Interviewer: The target is Transcriptional Coactivator p15 (PC4), from unclassified Candidatus Fermentibacteria.

Target sequence: MDKTILEIEKGEDLIRVLLKEFKGRQYVDARIFYMSETGEWMPTRKGLSMSPEIAGQVAGGIAKALEELGEAPAPARKSARKAPAGEAPDY

Starting minibinder: DDDTEEDLIREFLSLFREALSKLENGSPPDDVFELFTQLRPAAVKAVKKIDSDTVILLIIAAFGAFALAFNEAIKANADDDDEDD

Folding the sequences together gives this model.
């Protein structure tokens, strides 16, 4: 049984987060949908499904990515041989 | 009165980081749920303002991942109400 935990209509798109269940396990699908010619919301390829085993790690990784988007334009992926505490040395 | 995309992302991220910290520290479920109820409207607000599909996906994926991780923590505490074949 699918349960909608977040649903946002934005223009012609629908943005949904579904809690799905398979064999007593729950997982999440976060995805953008479009309105088809038949009047049905259809999934796009813009989305992500997450199992319980990785959900915590995915949450942490996304939090880190969002923080870097707000601070620096260049997402440097761990070449911190020399990083002073509490400062961003690169431009 | 000045709700930029960056401000809305920062607000969501602040709530999200606090909620994750409480979950990792084993905080009472009511405290974690309280932050979850604040996180949802912050996500909606940000998604409605942001035009980048990539940033939108990051926000809803983070929200969904947290919701799933929280639900799994609750299920682990109630592991005795189900039996296998």
């Amino acid at each position: 049984m699918d349960k909608t935990i977040l649903e946002i209509e934005k223009g012609e798109d629908l943005i949904r987060v579904l809690l799905k269940e398979f064999k007593g396990r729950q997982y999440v699908d976060a995805r953008i949908f479009y309105m088809s010619e038949t009047g049905e919301w259809m999934p796009t390829r813009k989305g992500l499904s997450m199992s319980p085993e990785i959900a915590g790690q995915v949450a942490g990784g996304i939090a880190k990515a969002l923080e870097e988007l707000g601070e620096a334009p260049a997402p440097a992926r761990k070449s911190a041989r020399k990083a002073p505490a509490g400062e961003a040395p690169d431009y | 009165d000045d709700d930029t995309e960056e401000d809305l992302i920062r607000e969501f991220l602040s709530l999200f980081r606090e909620a994750l910290s409480k979950l990792e520290n084993g905080s009472p479920p009511d405290d974690v749920f309280e932050l979850f109820t604040q996180l949802r409207p912050a996500a909606v607000k940000a998604v409605k303002k942001i035009d980048s599909d990539t940033v939108i996906l990051l926000i809803i994926a983070a929200f969904g991942a947290f919701a799933l991780a929280f639900n799994e923590a609750i299920k682990a505490n109630a592991d005795d109400d189900d039996e296998d074949d």

Designer: Every structure and binding effect here is a computed estimate that experiments would have to confirm.

Interviewer: Is a binder with R40→K, L57→D, I60→T and A65→R predicted to outperform the starting design?

Designer: No, it underperforms badly, with no reliable pose. Originally, binder L57 rests against target I32 and K46, I60 against target I15, V17 and A30, and A65 against target M50, A55 and A59. Putting charged or polar groups on these largely greasy surfaces is probably costly, though no single replacement can be blamed.

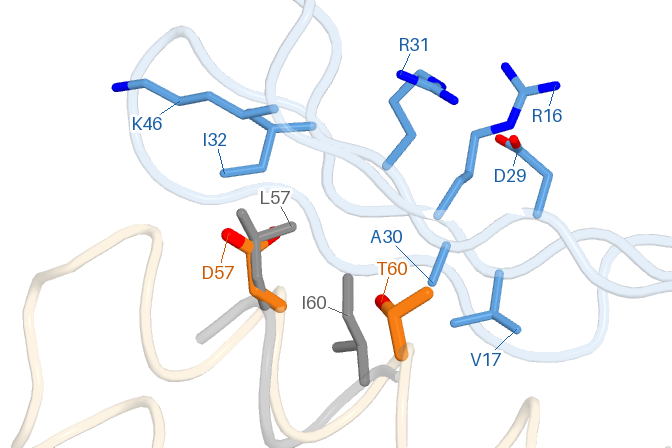
Binder I60→T and L57→D, laid onto the earlier pose near target V17, A30, I32 and K46, with old side chains gray, new ones orange and target residues blue. Throughout, dashed lines are the polar contacts of just the one model drawn; the text counts only contacts that most of the models share.

Interviewer: Do E6→R, F16→L and A61→T enhance predicted binding?

Designer: Yes, and this becomes the working design. In the binder's first helix, E6 only grazes target G70, whereas R6 lies against G70 and P73 and hydrogen-bonds to the target backbone at A72. L16 keeps target A63 but gives up A59. In the third helix, T61 reaches target I62 more firmly than alanine does. Closer fits at 6 and 61 may both contribute.

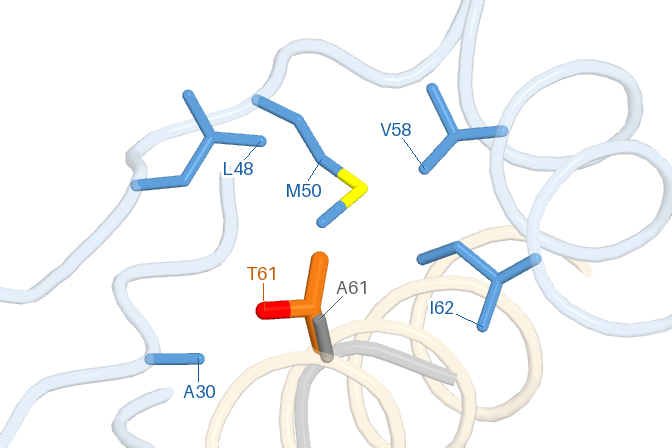
Binder A61→T among target A30, L48, M50, V58 and I62.

Interviewer: Give a verdict on D1→S, L58→M, A65→G and E72→N: tighter, looser or the same?

Designer: Tighter, by prediction, so all four carry forward. Binder M58 keeps leucine's contacts with target I62 and L66 and adds target A65 and L69. G65 only skims the surface alanine touched, while binder T61 gains target L48 and M50, perhaps because the helix can settle closer. Binder position 1 stays clear of the target, and 72 still meets target P52.

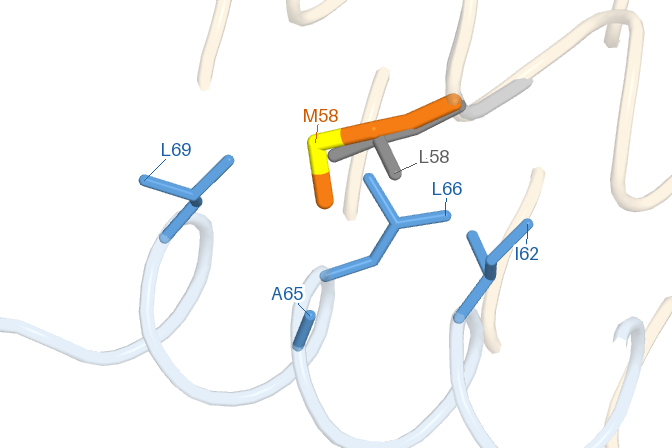
Binder L58→M beside target I62, A65, L66 and L69.

Interviewer: Does a variant with R10→H, R17→K and G65→E outperform the working design?

Designer: No, it is predicted to fall far behind. Binder H10 keeps a hydrogen bond to target G70, and K17 gains a salt bridge with target E67. But E65 pushes a carboxylate against target V28, A55, V58 and A59, where burying charge is probably expensive. Binder I9 and F12 also lose target L66.

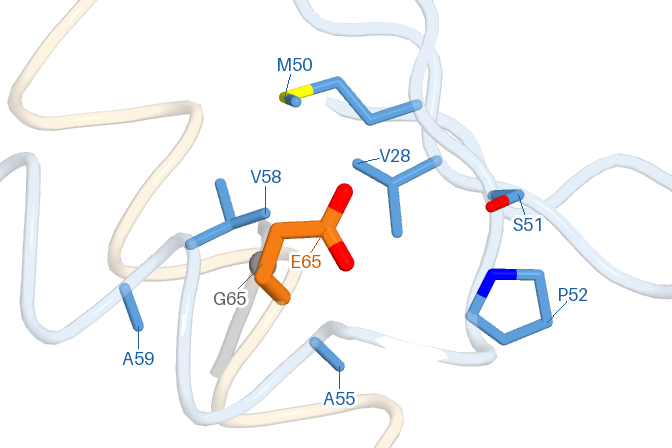
Binder G65→E among target V28, A55, V58 and A59.

Interviewer: Do I9→M, K49→Q and G65→W enhance binding?

Designer: No, predicted binding drops sharply, and the model cannot place the binder with confidence. Binder I9 normally touches target L66, and K49 is peripheral. I suspect the tryptophan, since even glycine at 65 already brushes target M50, A55 and A59.

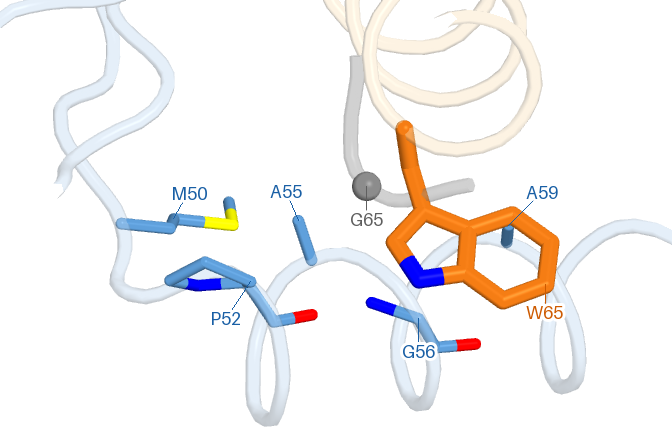
Binder G65→W near target M50, A55, G56 and A59.

Interviewer: Your verdict on R10→D, F12→M, M58→V and G65→W?

Designer: Far looser in the prediction, again without a dependable pose. The replacements disturb binder R10's contact with target G70, and those of F12 and M58 with target L66. Still, arginine, glutamate and tryptophan at binder 65 all accompany large losses, which suggests little room there.

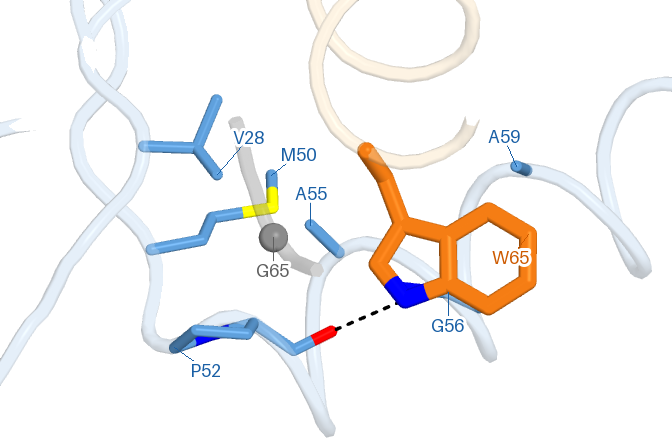
Binder G65→W near target V28, M50, P52 and A55.

Interviewer: Can K49→Q, T61→V, G64→Y and N71→V beat the working design?

Designer: No, the predicted loss is large. Binder Q49 and V61 keep much the same contacts, but V71 cannot make asparagine's hydrogen bond to target Q26. Y64 fills glycine's space, pressing on target I5, V17 and V28. Meanwhile binder R40 loses its bond to target I5, and I60 loses target A30 and R31, so the ring may be wedging the surfaces apart.

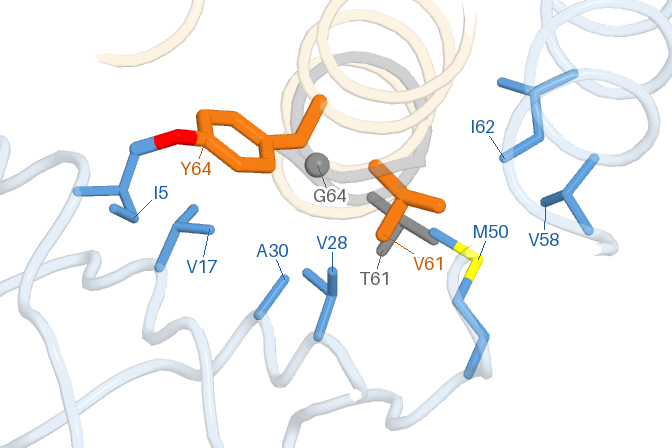
Binder T61→V and G64→Y near target I5, V17, V28, M50 and I62.

Interviewer: Do L13→V, R17→T and D53→E enhance binding?

Designer: Yes, in the prediction, and this is now the working design. Binder V13 keeps target L66 and E67 but drops A63, while 17 remains marginal. Like aspartate, E53 touches target I32 and forms a salt bridge with target K46, despite the like-charged target D13 nearby. Binder K48 gains a backbone hydrogen bond to target K10, but V47 and I56 lose target I15. These contacts don't clearly explain the gain.

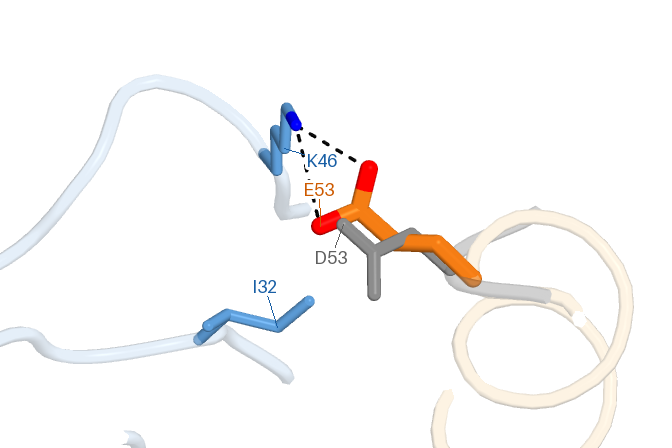
Binder D53→E beside target I32 and K46.

Interviewer: Tighter, looser or the same with E53→D, L57→Y, I59→Y and F63→W?

Designer: Much looser, as modelled. Binder D53 keeps the salt bridge, but both it and Y57 lose target I32. Y59 still meets target L66, and W63 adds target V17 to I5 and L6. Earlier working designs tolerate D53, so crowding by the larger rings seems the likelier problem.

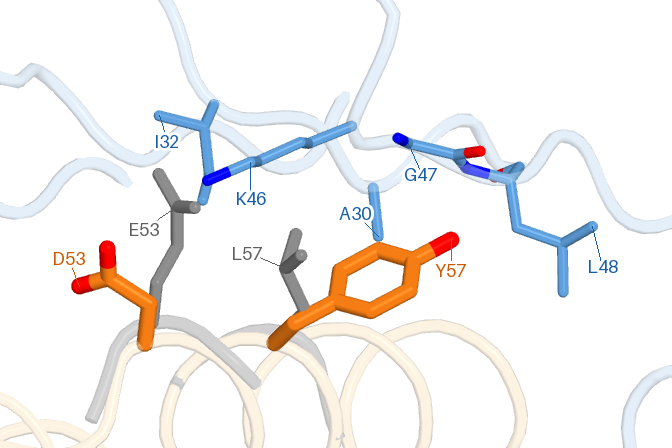
Binder L57→Y and E53→D near target I32, K46, G47 and L48.

Interviewer: Do K48→N, L57→E, M58→I and I60→L outperform the working design?

Designer: No, they fall far short in the prediction, and the pose is uncertain. Binder E57 puts a charge where leucine covers target I32, and K48's contact with target I8 is at risk. I58 and L60 remain hydrophobic but branch differently, which may suit target L66 and I15 less well. The effects cannot be separated.

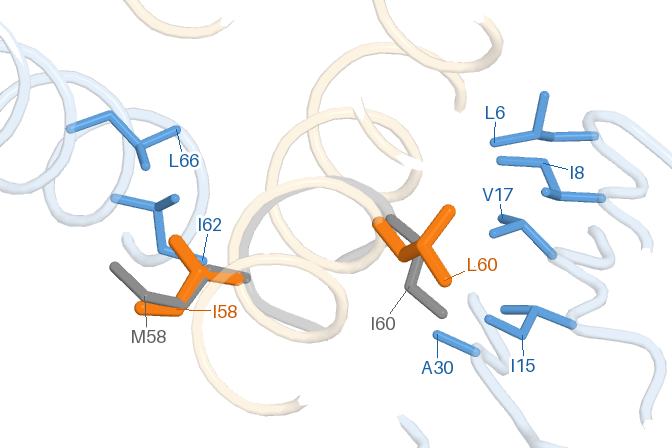
Binder I60→L and M58→I near target I15, A30, I62 and L66.

Interviewer: Is binding enhanced by S14→R, I50→T and I56→T?

Designer: No, predicted binding is about unaltered, so the working design stays. Binder 14 doesn't engage the target either way. Position 50 hydrogen-bonds to target K10 through its backbone, which threonine does equally well. Position 56 trades target K10 for I15, and a few contacts lost elsewhere seem to cost little.

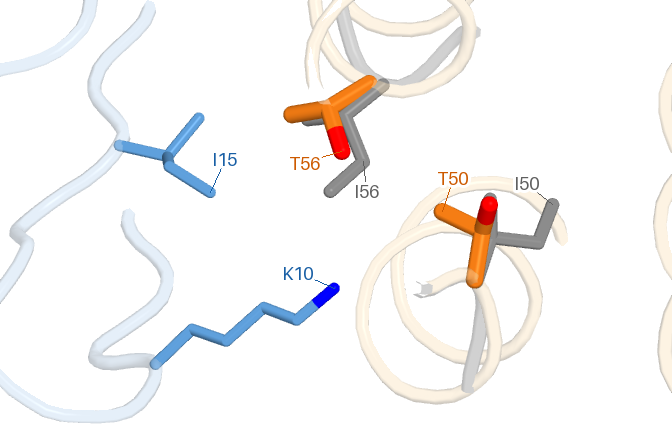
Binder I56→T and I50→T beside target K10 and I15.

Interviewer: What is the verdict on V44→T, I56→T and A78→R?

Designer: About the same, by prediction, and none is kept. Binder T44, shaped much like valine, still sits against target I8. T56 only brushes target K10 and I15, and 78 stays clear of the target. This edge appears to tolerate small polar groups.

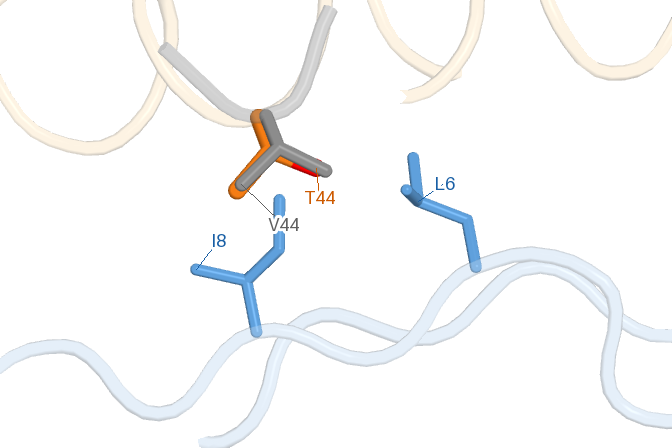
Binder V44→T beside target L6 and I8.

Interviewer: Does the design with L57→F, F63→M and F66→A outperform the working one?

Designer: No, it is predicted to underperform. Binder F57 moves from target I32 and K46 to G47 and L48, while binder T61 loses target L48. M63 retains target I5 and L6, and 66 hardly reaches target A59 either way. The ring at 57 may fit poorly, and removing the other phenylalanines could loosen the binder's own core.

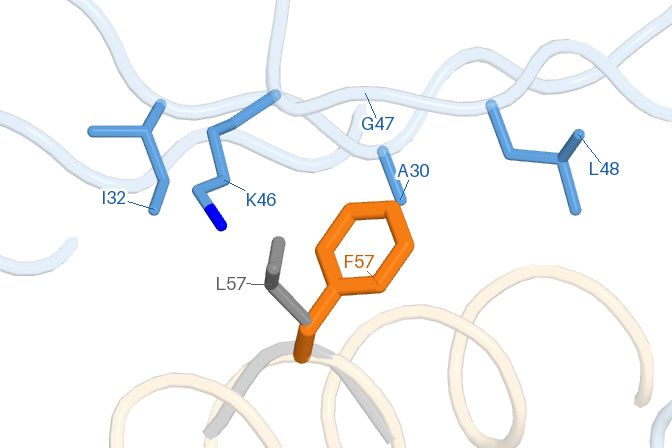
Binder L57→F near target I32, K46, G47 and L48.

Interviewer: Do T17→Q, K48→E and L68→M enhance binding?

Designer: No, the prediction is essentially unchanged, so they aren't adopted. Binder Q17 gains a hydrogen bond to target E67, while E48 loosens its hold on target I8 and K10. Flexible M68 preserves leucine's contacts from target L19 to A55, except for S51. Gains and losses may cancel.

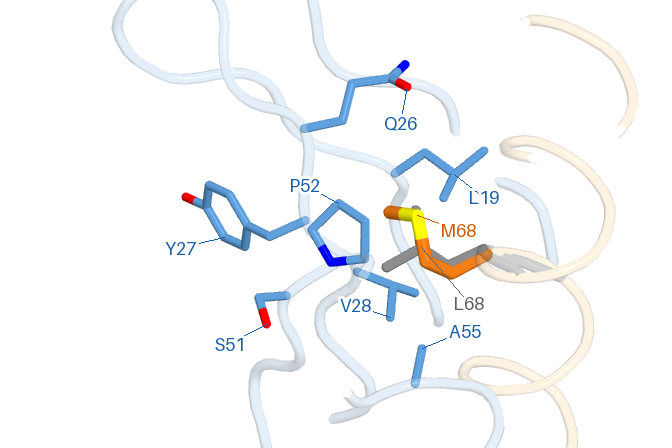
Binder L68→M among target L19, Q26, Y27, V28, P52 and A55.

Interviewer: And your verdict on E53→F, L57→R, I60→Y and A69→S?

Designer: Predicted far looser, with no trustworthy pose. Binder F53 cannot form the salt bridge to target K46, and R57 would bring a positive charge beside that lysine. Y60 may be too large for isoleucine's place against target I15 and A30. Binder A69 has only glancing contacts to lose.

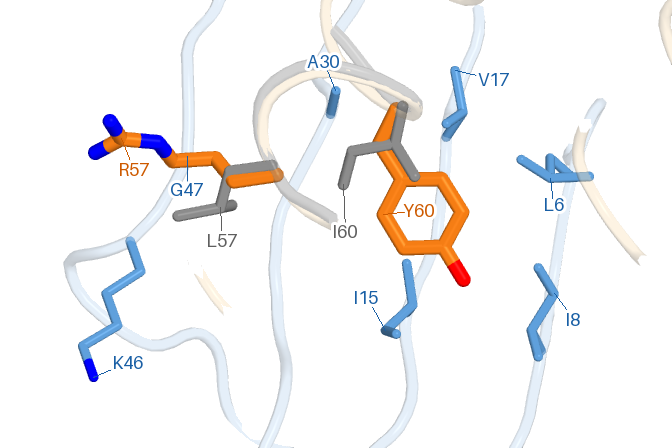
Binder I60→Y and L57→R, laid onto the earlier pose near target I15, V17, A30 and K46.

Interviewer: Can L20→V, K49→A and I50→L outperform the working design?

Designer: No, predicted binding is weaker. Binder L20 reaches target A59, and the shorter valine doesn't. Position 49 still grazes target K10, and 50 keeps its backbone bond there. Lost reach at 20 is the most visible explanation, though it isn't tested alone.

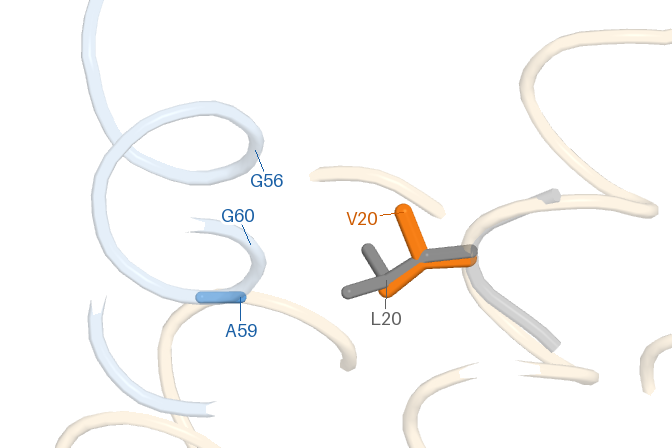
Binder L20→V near target G56, A59 and G60.

Interviewer: Do R40→F, M58→A and N71→H enhance binding?

Designer: No, they reduce it in the prediction. Binder F40 exchanges arginine's hydrogen bond to the target I5 backbone for contact with target L6. A58 keeps target L66 but loses I62, A65 and L69, probably leaving a gap. H71 preserves the bond to target Q26, making it a less likely cause.

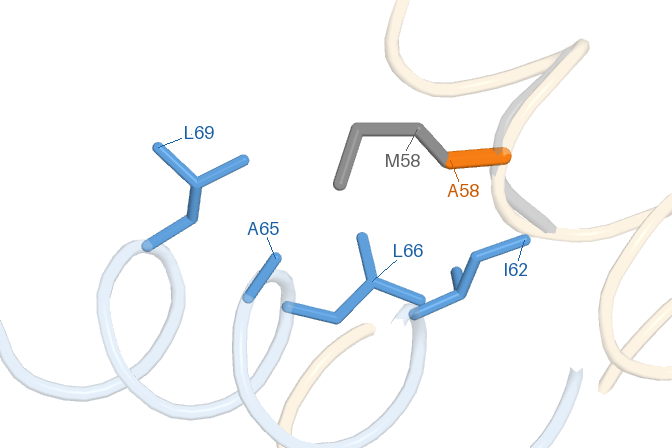
Binder M58→A beside target I62, A65, L66 and L69.

Interviewer: Tighter, looser or the same for R6→E, L20→P, L57→M and L68→Y?

Designer: Much looser, as computed. Binder P20 loses target A59, and proline can distort a helix. Y68 gives up target Y27, S51 and A55, while binder N71 shifts its hydrogen bond from target Q26 to K3. E6 still touches target G70, and M57 keeps target I32 and K46, so I suspect 20 and 68 more.

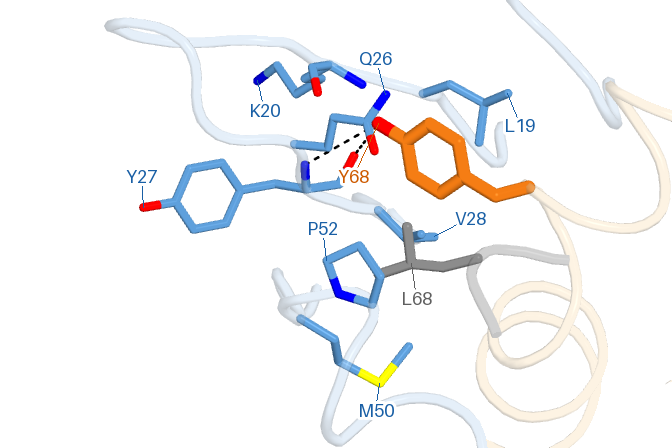
Binder L68→Y among target L19, Q26, Y27, V28 and P52.

Interviewer: Which design comes out best overall?

Designer: The one carrying D1→S, E6→R, L13→V, F16→L, R17→T, D53→E, L58→M, A61→T, A65→G and E72→N. It has a confidently modelled interface and is predicted to bind far better than the start.

Final sequence: SDDTERDLIREFVSLLTEALSKLENGSPPDDVFELFTQLRPAAVKAVKKIDSETVILMIITAFGGFALAFNNAIKANADDDDEDD

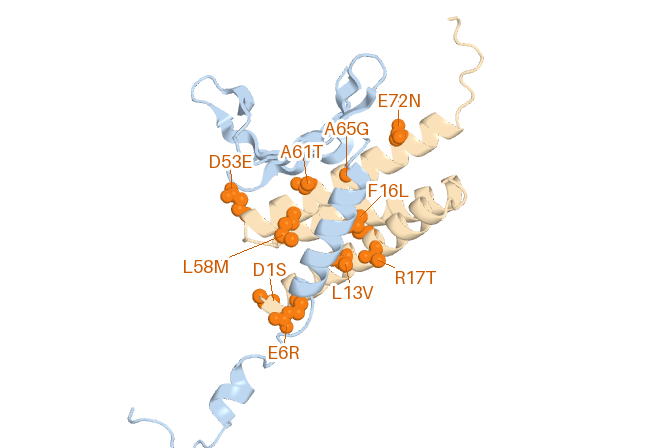
The whole final complex, with the target pale blue, the binder pale orange and side chains that differ from the start as orange spheres.

Interviewer: What does this target want from a binder?

Designer: The predictions favor a closely fitted, mostly hydrophobic third helix. Binder L57 covers target I32, I60 meets target I15 and A30, and T61 sits against target L48, M50 and I62. Long, flexible M58 spans target I62 to L69, F63 covers target I5 and L6, and leucine or methionine at 68 fits around target V28 and P52. Binder 64 and 65 should stay very small.

Around that core, the predictions favor first-helix hydrophobics at 9, 12, 13, 16 and 20 along target A59 to L66. They also favor an acid at binder 53 for target K46, and hydrogen bonds from binder R10 to target G70, R40 to target I5, 71 to target Q26, and the backbone at 47 and 50 to target K10. Binder 14, 44, 56 and 78 look more forgiving.

Since the replacements come in groups, the warnings are inferences: avoid bulk at 64 and 65, charge at 57 and 65, aromatic rings at 57, 60 and 68, and shorter side chains at 20 and 58.